# Mutations at the interface of a minibinder and a Segatella copri nucleotidyltransferase domain protein

Target sequence: MQKIGCISAKHSSKLDVLHSICTIFAVETKTIIMKSREYYISLITSHAEELKKNFGIKSLRLFGSVSRNEQKEGSDVDICVDMEPKMFLVVRLKRFLENLLECSVDIVRLHKHINPFLLKEIEHDGIYIIK

Starting minibinder: MREFMYAYAADPEGEGGRVARAIADAQLELGADREEIFRLLVRRFPGLEPSDLREALNIVMSAFERQARYERLQ

A model of the two together, with the target as the first chain:
Amino acid sequence: MQKIGCISAKHSSKLDVLHSICTIFAVETKTIIMKSREYYISLITSHAEELKKNFGIKSLRLFGSVSRNEQKEGSDVDICVDMEPKMFLVVRLKRFLENLLECSVDIVRLHKHINPFLLKEIEHDGIYIIK
Amino acid sequence: MREFMYAYAADPEGEGGRVARAIADAQLELGADREEIFRLLVRRFPGLEPSDLREALNIVMSAFERQARYERLQ
């Protein structure tokens, strides 16, 4: 078990406050390891056959800040998929990926009326995981 | 038809299509906030799980927020 915090330093009231904050952050930092783009790619890749079978995924791309390795704490993982336009199948996919990745997921489904600026972002940044 | 409907509604009269339309109508016509829309969905679709309605709402609202961002950048 790891918790956010800093290495302990218990000397003055001002340093005690900073020490307490640092101790909390150091413990939480060891528990909250910033996940790399490669971490997400590996997890999704290892489930690719299940994703294709259970959700009808024809293709899946990672895009957005995570695809650029610019993610910050709390960033969503942006996923673009080619799949059937079934709202509650997309809901199930989102839930599956959030459980798998332990991170909030934003799903964009490809369709013929997708915003052209969004499409350009996906095409520029996108990393195919399932193709 | 709104682009969000194309994203989630192969059949506009199916469950997904009716939910997406209800969200779009509430957002665009009433200016309802996310929690007001969620309560509307639960009332209007009692055969659907509230957790599923919540996620559908989040997906559609995220699409609205993306569209709004691109419009501000133009």
């Amino acid at each position: 078990m790891q918790k956010i915090g800093c290495i302990s330093a218990k000397h003055s009231s001002k340093l005690d406050v900073l020490h307490s904050i640092c101790t909390i952050f150091a413990v939480e930092t060891k528990t909250i390891i910033m996940k790399s783009r490669e971490y997400y790619i590996s997890l999704i890749t290892s489930h690719a056959e299940e994703l294709k079978k259970n959700f009808g995924i024809k293709s899946l791309r990672l895009f957005g800040s995570v695809s650029r390795n610019e993610q910050k704490e709390g960033s969503d993982v942006d996923i673009c998929v080619d799949m059937e336009p079934k709202m509650f199948l997309v809901v199930r996919l989102k839930r599956f990926l959030e459980n798998l990745l332990e991170c909030s997921v934003d799903i964009v489904r490809l369709h013929k009326h997708i915003n052209p600026f969004l499409l350009k972002e996906i095409e520029h940044d996108g990393i195919y995981i399932i193709k | 038809m709104r682009e969000f409907m194309y994203a989630y509604a192969a059949d506009p009269e199916g469950e997904g299509g009716r939910v997406a339309r209800a969200i779009a109508d509430a957002q665009l016509e009433l200016g309802a906030d996310r929690e007001e829309i969620f309560r509307l969905l639960v009332r209007r679709f009692p055969g659907l799980e509230p957790s599923d309605l919540r996620e559908a709402l989040n997906i559609v609202m995220s699409a609205f927020e993306r569209q709004a961002r691109y419009e501000r950048l133009q």

The target is a nucleotidyltransferase domain protein from Segatella copri. Its site includes a helix with hydrophobic M87, F88, V90 and V91 beside charged K94, R95 and E98, strands bearing D78, D106 and R109, and a loop and helix spanning H111 to E121. The 74-residue binder meets this surface mainly through its helices 1 and 4.

All structures here are computed, so every effect on binding is a prediction rather than a measurement. Each candidate is made from, and compared with, the template, meaning the best design so far. Mutations always refer to the binder.

## Helix 4 and its flanks

The computed result for Y6T+E55W is much weaker binding. In the template, binder Y6 lies against target H113 and forms a backbone hydrogen bond with R109, while binder E55 touches target V91 and pairs with K94, close to the like-charged E98. The candidate cannot be placed reliably on the target. Trading a salt bridge for a bulky indole may be costly, but the mutations are not tested separately.

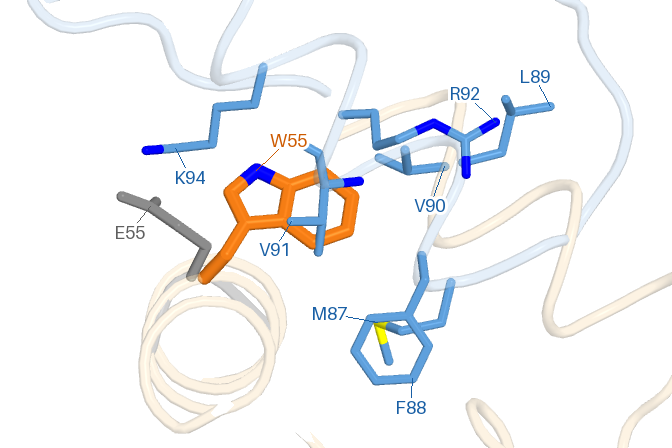
E55W overlaid on the template's pose near target V90, V91 and K94, with the old side chain gray, the new one orange and target residues blue. Dashes in these pictures mark polar contacts in a single prediction; the description keeps to bonds found in a majority of the models.

Modelled with the target, S51N+A56G+Q74N appears to be a much weaker binder. Beforehand, binder S51 grazes target R95, A56 rests on target M87, and Q74 meets target F117. No dependable complex emerges afterwards. Glycine removes a packing methyl group and tends to destabilize helices, which makes A56G a plausible but unconfirmed cause.

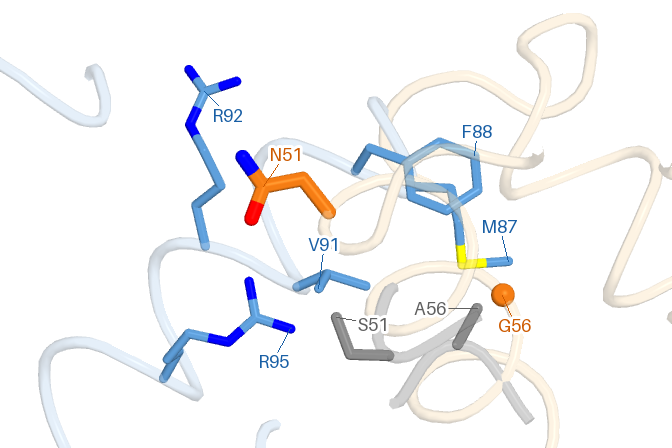
A56G and S51N overlaid on the template's pose, with target M87, F88, V91 and R95.

Predicted affinity for S62W+Q74W is severely compromised. Tryptophan replaces both the small serine that hydrogen-bonds to target D106 and the terminal glutamine beside target F117. The new contacts are unknown because the binding mode is uncertain. There may be too little room for an indole at binder position 62, although position 74 could also contribute.

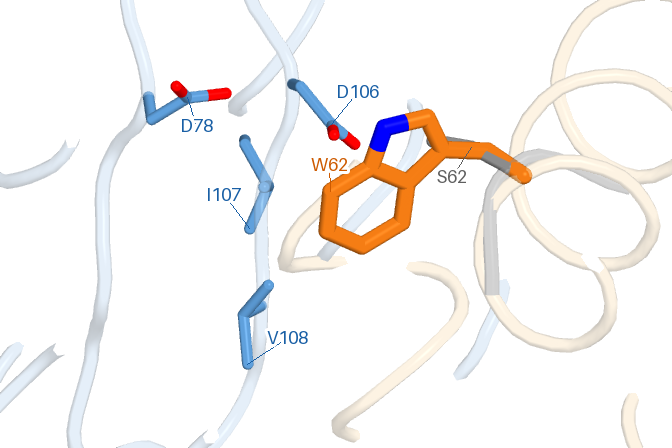
S62W overlaid on the template's pose, with target D78, D106 and V108.

## Helices 1 and 4 at target H111, H113 and M87

Built from the template, Y6T+V60M is predicted to be the stronger binder, and it becomes the new template. Binder T6 still meets target H113, though the backbone hydrogen bond to R109 is gone. Where V60 hardly reaches target M87, M60 packs against it, suggesting that the longer, flexible side chain fills a hydrophobic gap. Either mutation could supply the gain. Because Y6T is tolerated here, E55W is the likelier liability in the first candidate.

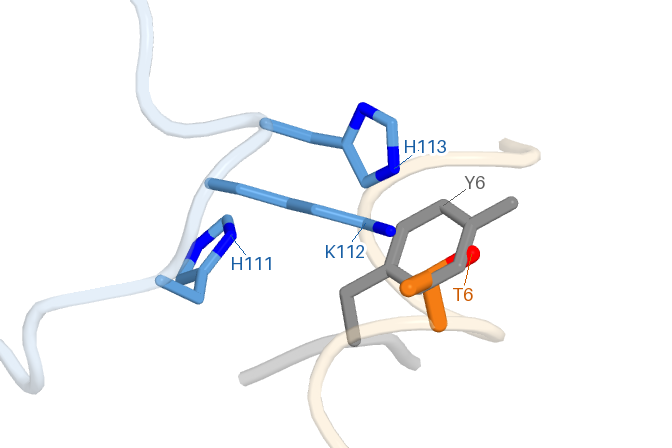
Y6T beside target H111, K112 and H113.

For A7L+Y70F, the calculation gives much weaker binding. Binder A7 sits against target H111 with a backbone hydrogen bond to R109. Binder Y70 lies on target N115, F117 and L118 and hydrogen-bonds to E121. The candidate has no trustworthy pose, so explanations are tentative: phenylalanine lacks the hydroxyl for that hydrogen bond, and leucine may crowd the approach of helix 1.

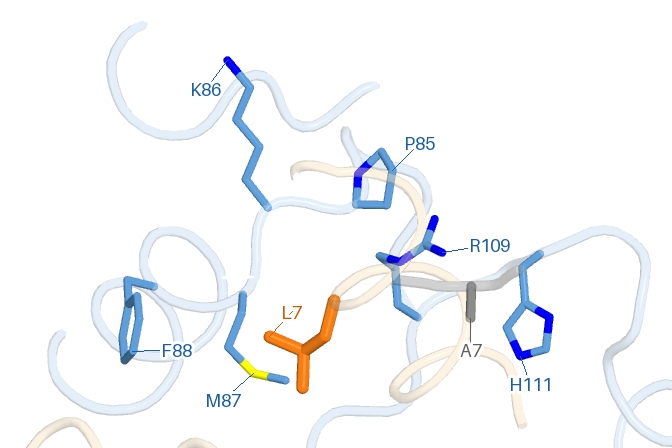
A7L overlaid on the template's pose, with target P85, M87, R109 and H111.

In the modelled complex, A7K+M60V+Q67N seems a far weaker binder. K7 only skims target R109 and H111, losing alanine's closer contacts, and V60 largely gives up the packing with target M87. Binder A10 also leaves target P85. N67 gains a hydrogen bond to target N115, which Q67 only brushes in this template, and binder A56 gains contact with target F88. These additions apparently do not offset the losses.

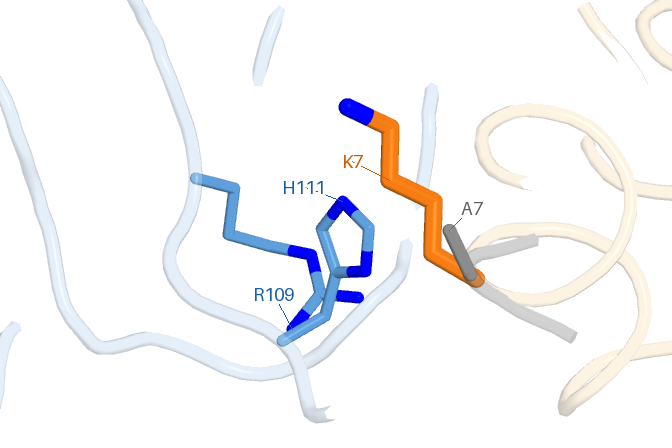
A7K beside target R109 and H111.

## Binder helix 2

Predicted affinity for D25E+Q27R is improved, and both mutations are carried forward. Neither position has a persistent target contact before or after. Elsewhere, binder S62 loses its hydrogen bond to target D106 and Y70 its contact with target N115, so the contacts do not explain the gain. An effect on the binder's own fold is possible, since glutamate generally suits helices better than aspartate.

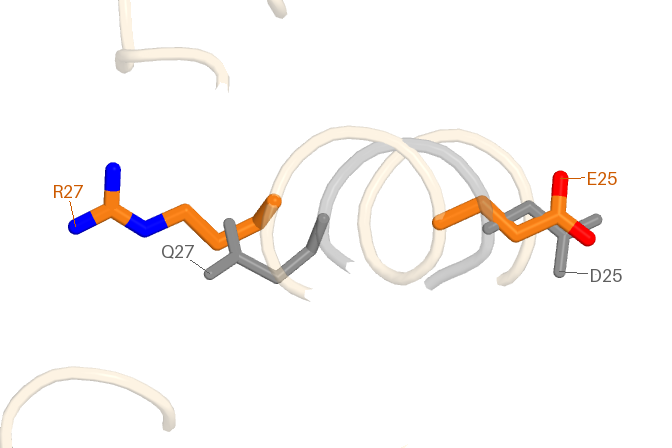
D25E and Q27R, with no target residue near enough to be drawn.

## Polar contacts along helices 1 and 4

Derived from this template, L48H+E55S+R66K is expected to be the weaker binder. H48 keeps leucine's contact with target F88. S55 still touches target V91 but cannot form the salt bridge to K94. Binder R66 bridges target D78 and D106 while lying against F63 and L118; lysine keeps D106 and L118 and adds V108, but loses D78 and F63. Binder S51 also loses its hydrogen bonds to target R95. The lost polar interactions may outweigh the gains elsewhere, which include a salt bridge from binder R69 to target E121.

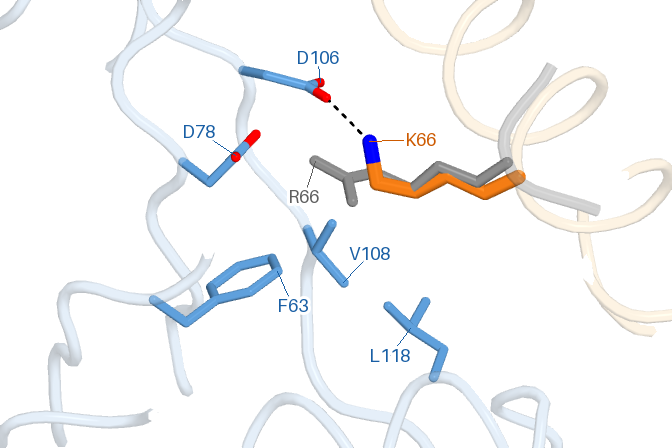
R66K among target F63, D78, D106, V108 and L118.

Computed binding for T6Y+M60V, which restores the starting residues at these positions, is much weaker. T6 lightly touches target H113 in this template, whereas Y6 finds no lasting contact. V60 again falls short of close packing with target M87, and binder S51 loses a hydrogen bond to target R95. Every comparison at position 60 so far favors the design with methionine, although another mutation always accompanies the exchange.

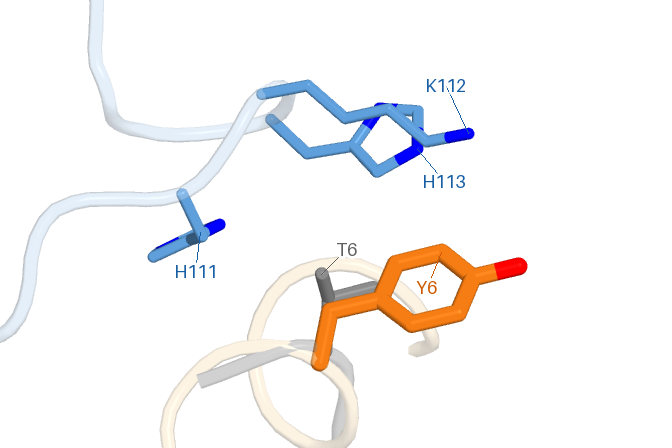
T6Y beside target H111, K112 and H113.

The E3L+A9S+R66M candidate, modelled on the target, appears to bind more weakly. L3 loses glutamate's contact with target H113 and its hydrogen bond to the N115 backbone, while position 9 has no steady contact as either residue. M66 lies against target V108 and L118 but has no charge to pair with D78 and D106. Together with the lysine result, this suggests that the acidic patch prefers arginine's broad guanidinium group, though the loss of E3 may also matter.

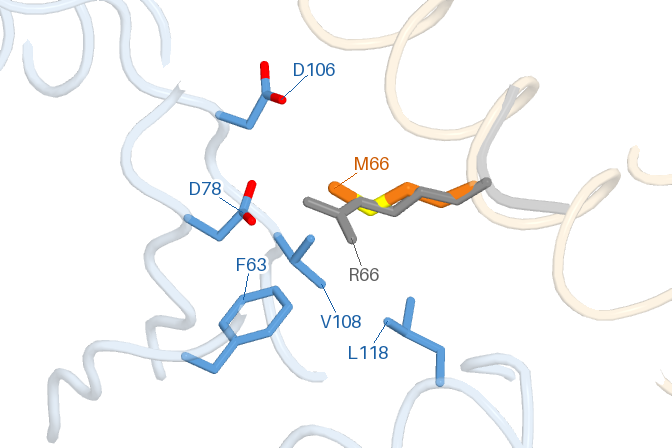
R66M among target F63, D78, D106, V108 and L118.

Predicted affinity for T6R+A7R+S51D is compromised. Both arginines form backbone hydrogen bonds with target H111, replacing the one between binder A7 and target R109, and R6 sits more firmly on target H113 than T6 does. D51, however, barely reaches target R95, to which serine is hydrogen-bonded. An opposite charge thus yields no salt bridge here, and losing the serine's hydrogen bonds may account for part of the decline.

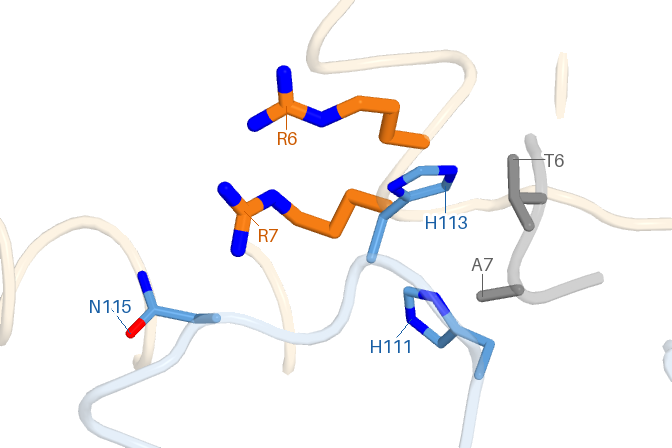
A7R and T6R with target H111, H113 and N115, the previous binder overlaid on the new pose.

Made from the same template, A9G+Y70E is predicted to be much the weaker binder. A9 has no regular target contact, whereas Y70 covers target F117 and L118 and hydrogen-bonds to E121. The candidate's placement is too uncertain to assign contacts. Glutamate would remove the aromatic packing and put a negative charge near target E121, and glycine could also loosen helix 1.

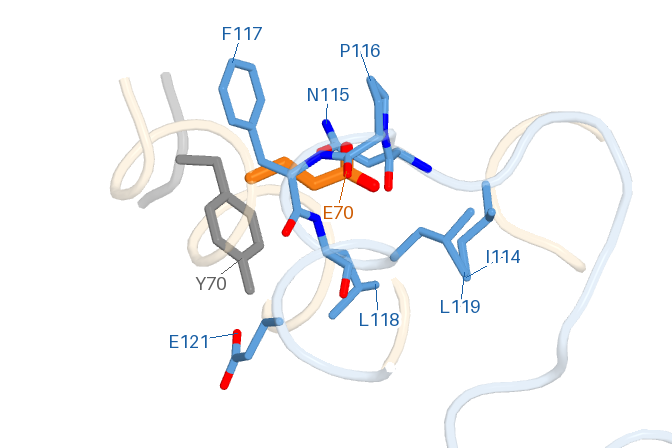
Y70E overlaid on the template's pose, with target N115, F117, L118 and E121.

## The loop after helix 1

For P12W+E13D+G47S, the computed outcome is tighter binding, and this candidate becomes the template. None of the replaced residues contacts the target consistently. W12 now nestles against target P85, K86, M87, V90 and R109, and D13 forms a backbone-to-backbone hydrogen bond with target P85. S47 remains without a stable partner.

The contacts of helix 1 also shift. Binder A7 exchanges its hydrogen bond to target R109 for packing with H113, binder Y8 moves from target M87 to H111, and binder D11 forms a salt bridge with target R109. Farther away, binder R66 loses contact with target L118. The broad indole surface is the likeliest source of the gain, but no candidate isolates it.

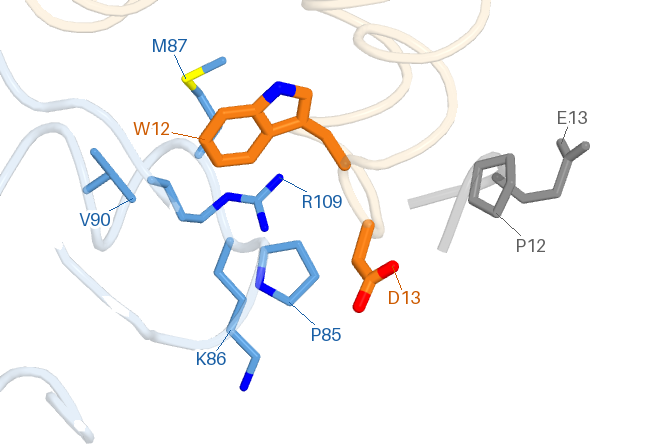
P12W and E13D with target P85, K86, M87, V90 and R109, the previous binder overlaid on the new pose.

As modelled, A7K+D13E seems no different as a binder, and the template is retained. K7 touches target H113 as alanine does. E13 keeps the backbone hydrogen bond to target P85 and adds packing there, but approaches the like-charged target E84. Either acidic residue can supply a main-chain bond, and the other effects may cancel.

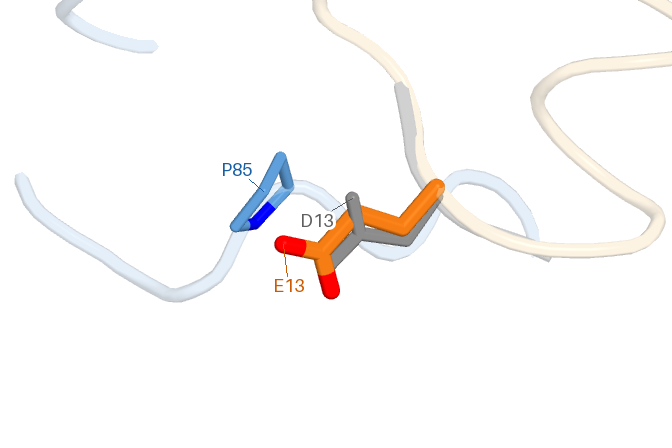
D13E beside target P85.

Predicted affinity for A7R+G14D is essentially unaltered, so neither mutation is kept. R7 maintains the contact with target H113, and D14 forms a salt bridge with target K86 where glycine has no steady contact. Such a loop ion pair may gain little over its interactions with water. Position 7 appears to tolerate long basic side chains in this template.

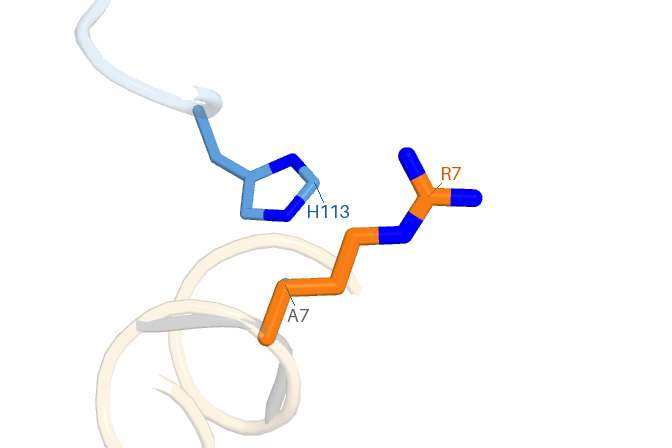
A7R beside target H113.

## The hydrophobic patch at target M87 and F88

Relative to its template, Y8Q+V19Y is expected to be a much weaker binder. Q8 replaces aromatic packing against target H111 with a hydrogen bond, and Y19 meets target F88 as valine does. Binder D11 and D13 gain contacts, but binder I59 loses target M87 and S51 loses a hydrogen bond to target R95. The larger residue at position 19 may disturb the seating of helix 4, and the missing ring at position 8 may add to the cost.

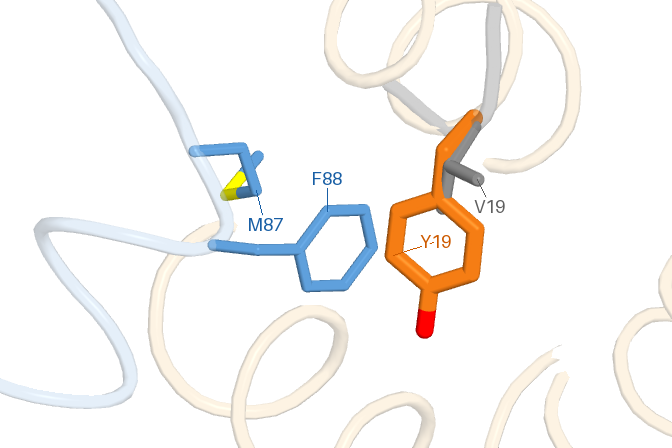
V19Y beside target M87 and F88.

The computed result for Y8W+A56Y is much weaker binding. W8 preserves the contact with target H111. Binder A56 fits against target M87 and F88, whereas Y56 touches M87 and V91. Around it, binder V19 shifts from target F88 to M87, and binder I59 and M60 both lose M87. This pattern suggests that tyrosine is too large at position 56 and displaces its neighbors, although an effect of W8 cannot be excluded.

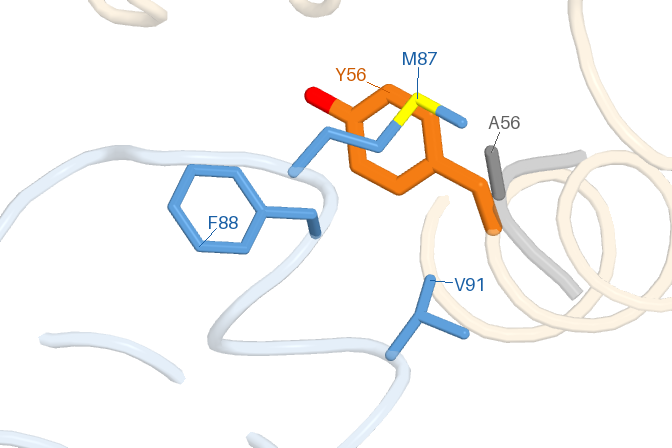
A56Y beside target M87, F88 and V91.

## The whole interface

The best design carries Y6T+P12W+E13D+D25E+Q27R+G47S+V60M. It is predicted to bind far more strongly than the starting design, and its interface is modelled with confidence.

Final sequence: MREFMTAYAADWDGEGGRVARAIAEARLELGADREEIFRLLVRRFPSLEPSDLREALNIMMSAFERQARYERLQ

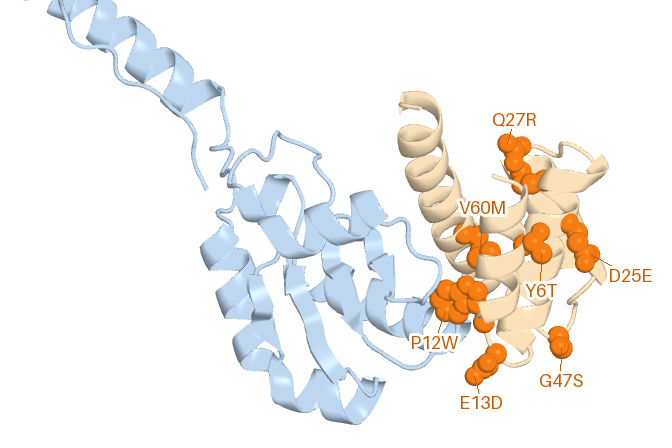
The final complex, with the target pale blue, the binder pale orange and side chains that differ from the start as orange spheres.

The predictions favor close hydrophobic packing over target M87, F88, V90 and V91. On the binder, this means a large aromatic W12, a long flexible M60, a small A56, and aliphatic V19, L48 and I59. Binder Y8 adds a ring against target H111, and binder Y70 supplies both a ring for target F117 and L118 and a hydroxyl for E121.

Around this patch, the favored designs pair binder R66 with target D78 and D106, S51 and D52 with target R95, E55 with target K94, and D11 with target R109. The backbone at binder position 13 hydrogen-bonds to target P85 with either acidic side chain.

The predictions disfavor bulky aromatics at binder positions 19, 55, 56 and 62, glycine at helical positions 9 and 56, valine at 60, and replacement of S51, R66 or Y70. Extra charges at positions 7 and 14 bring no computed benefit. Because every candidate combines mutations, each of these single-position preferences remains an inference.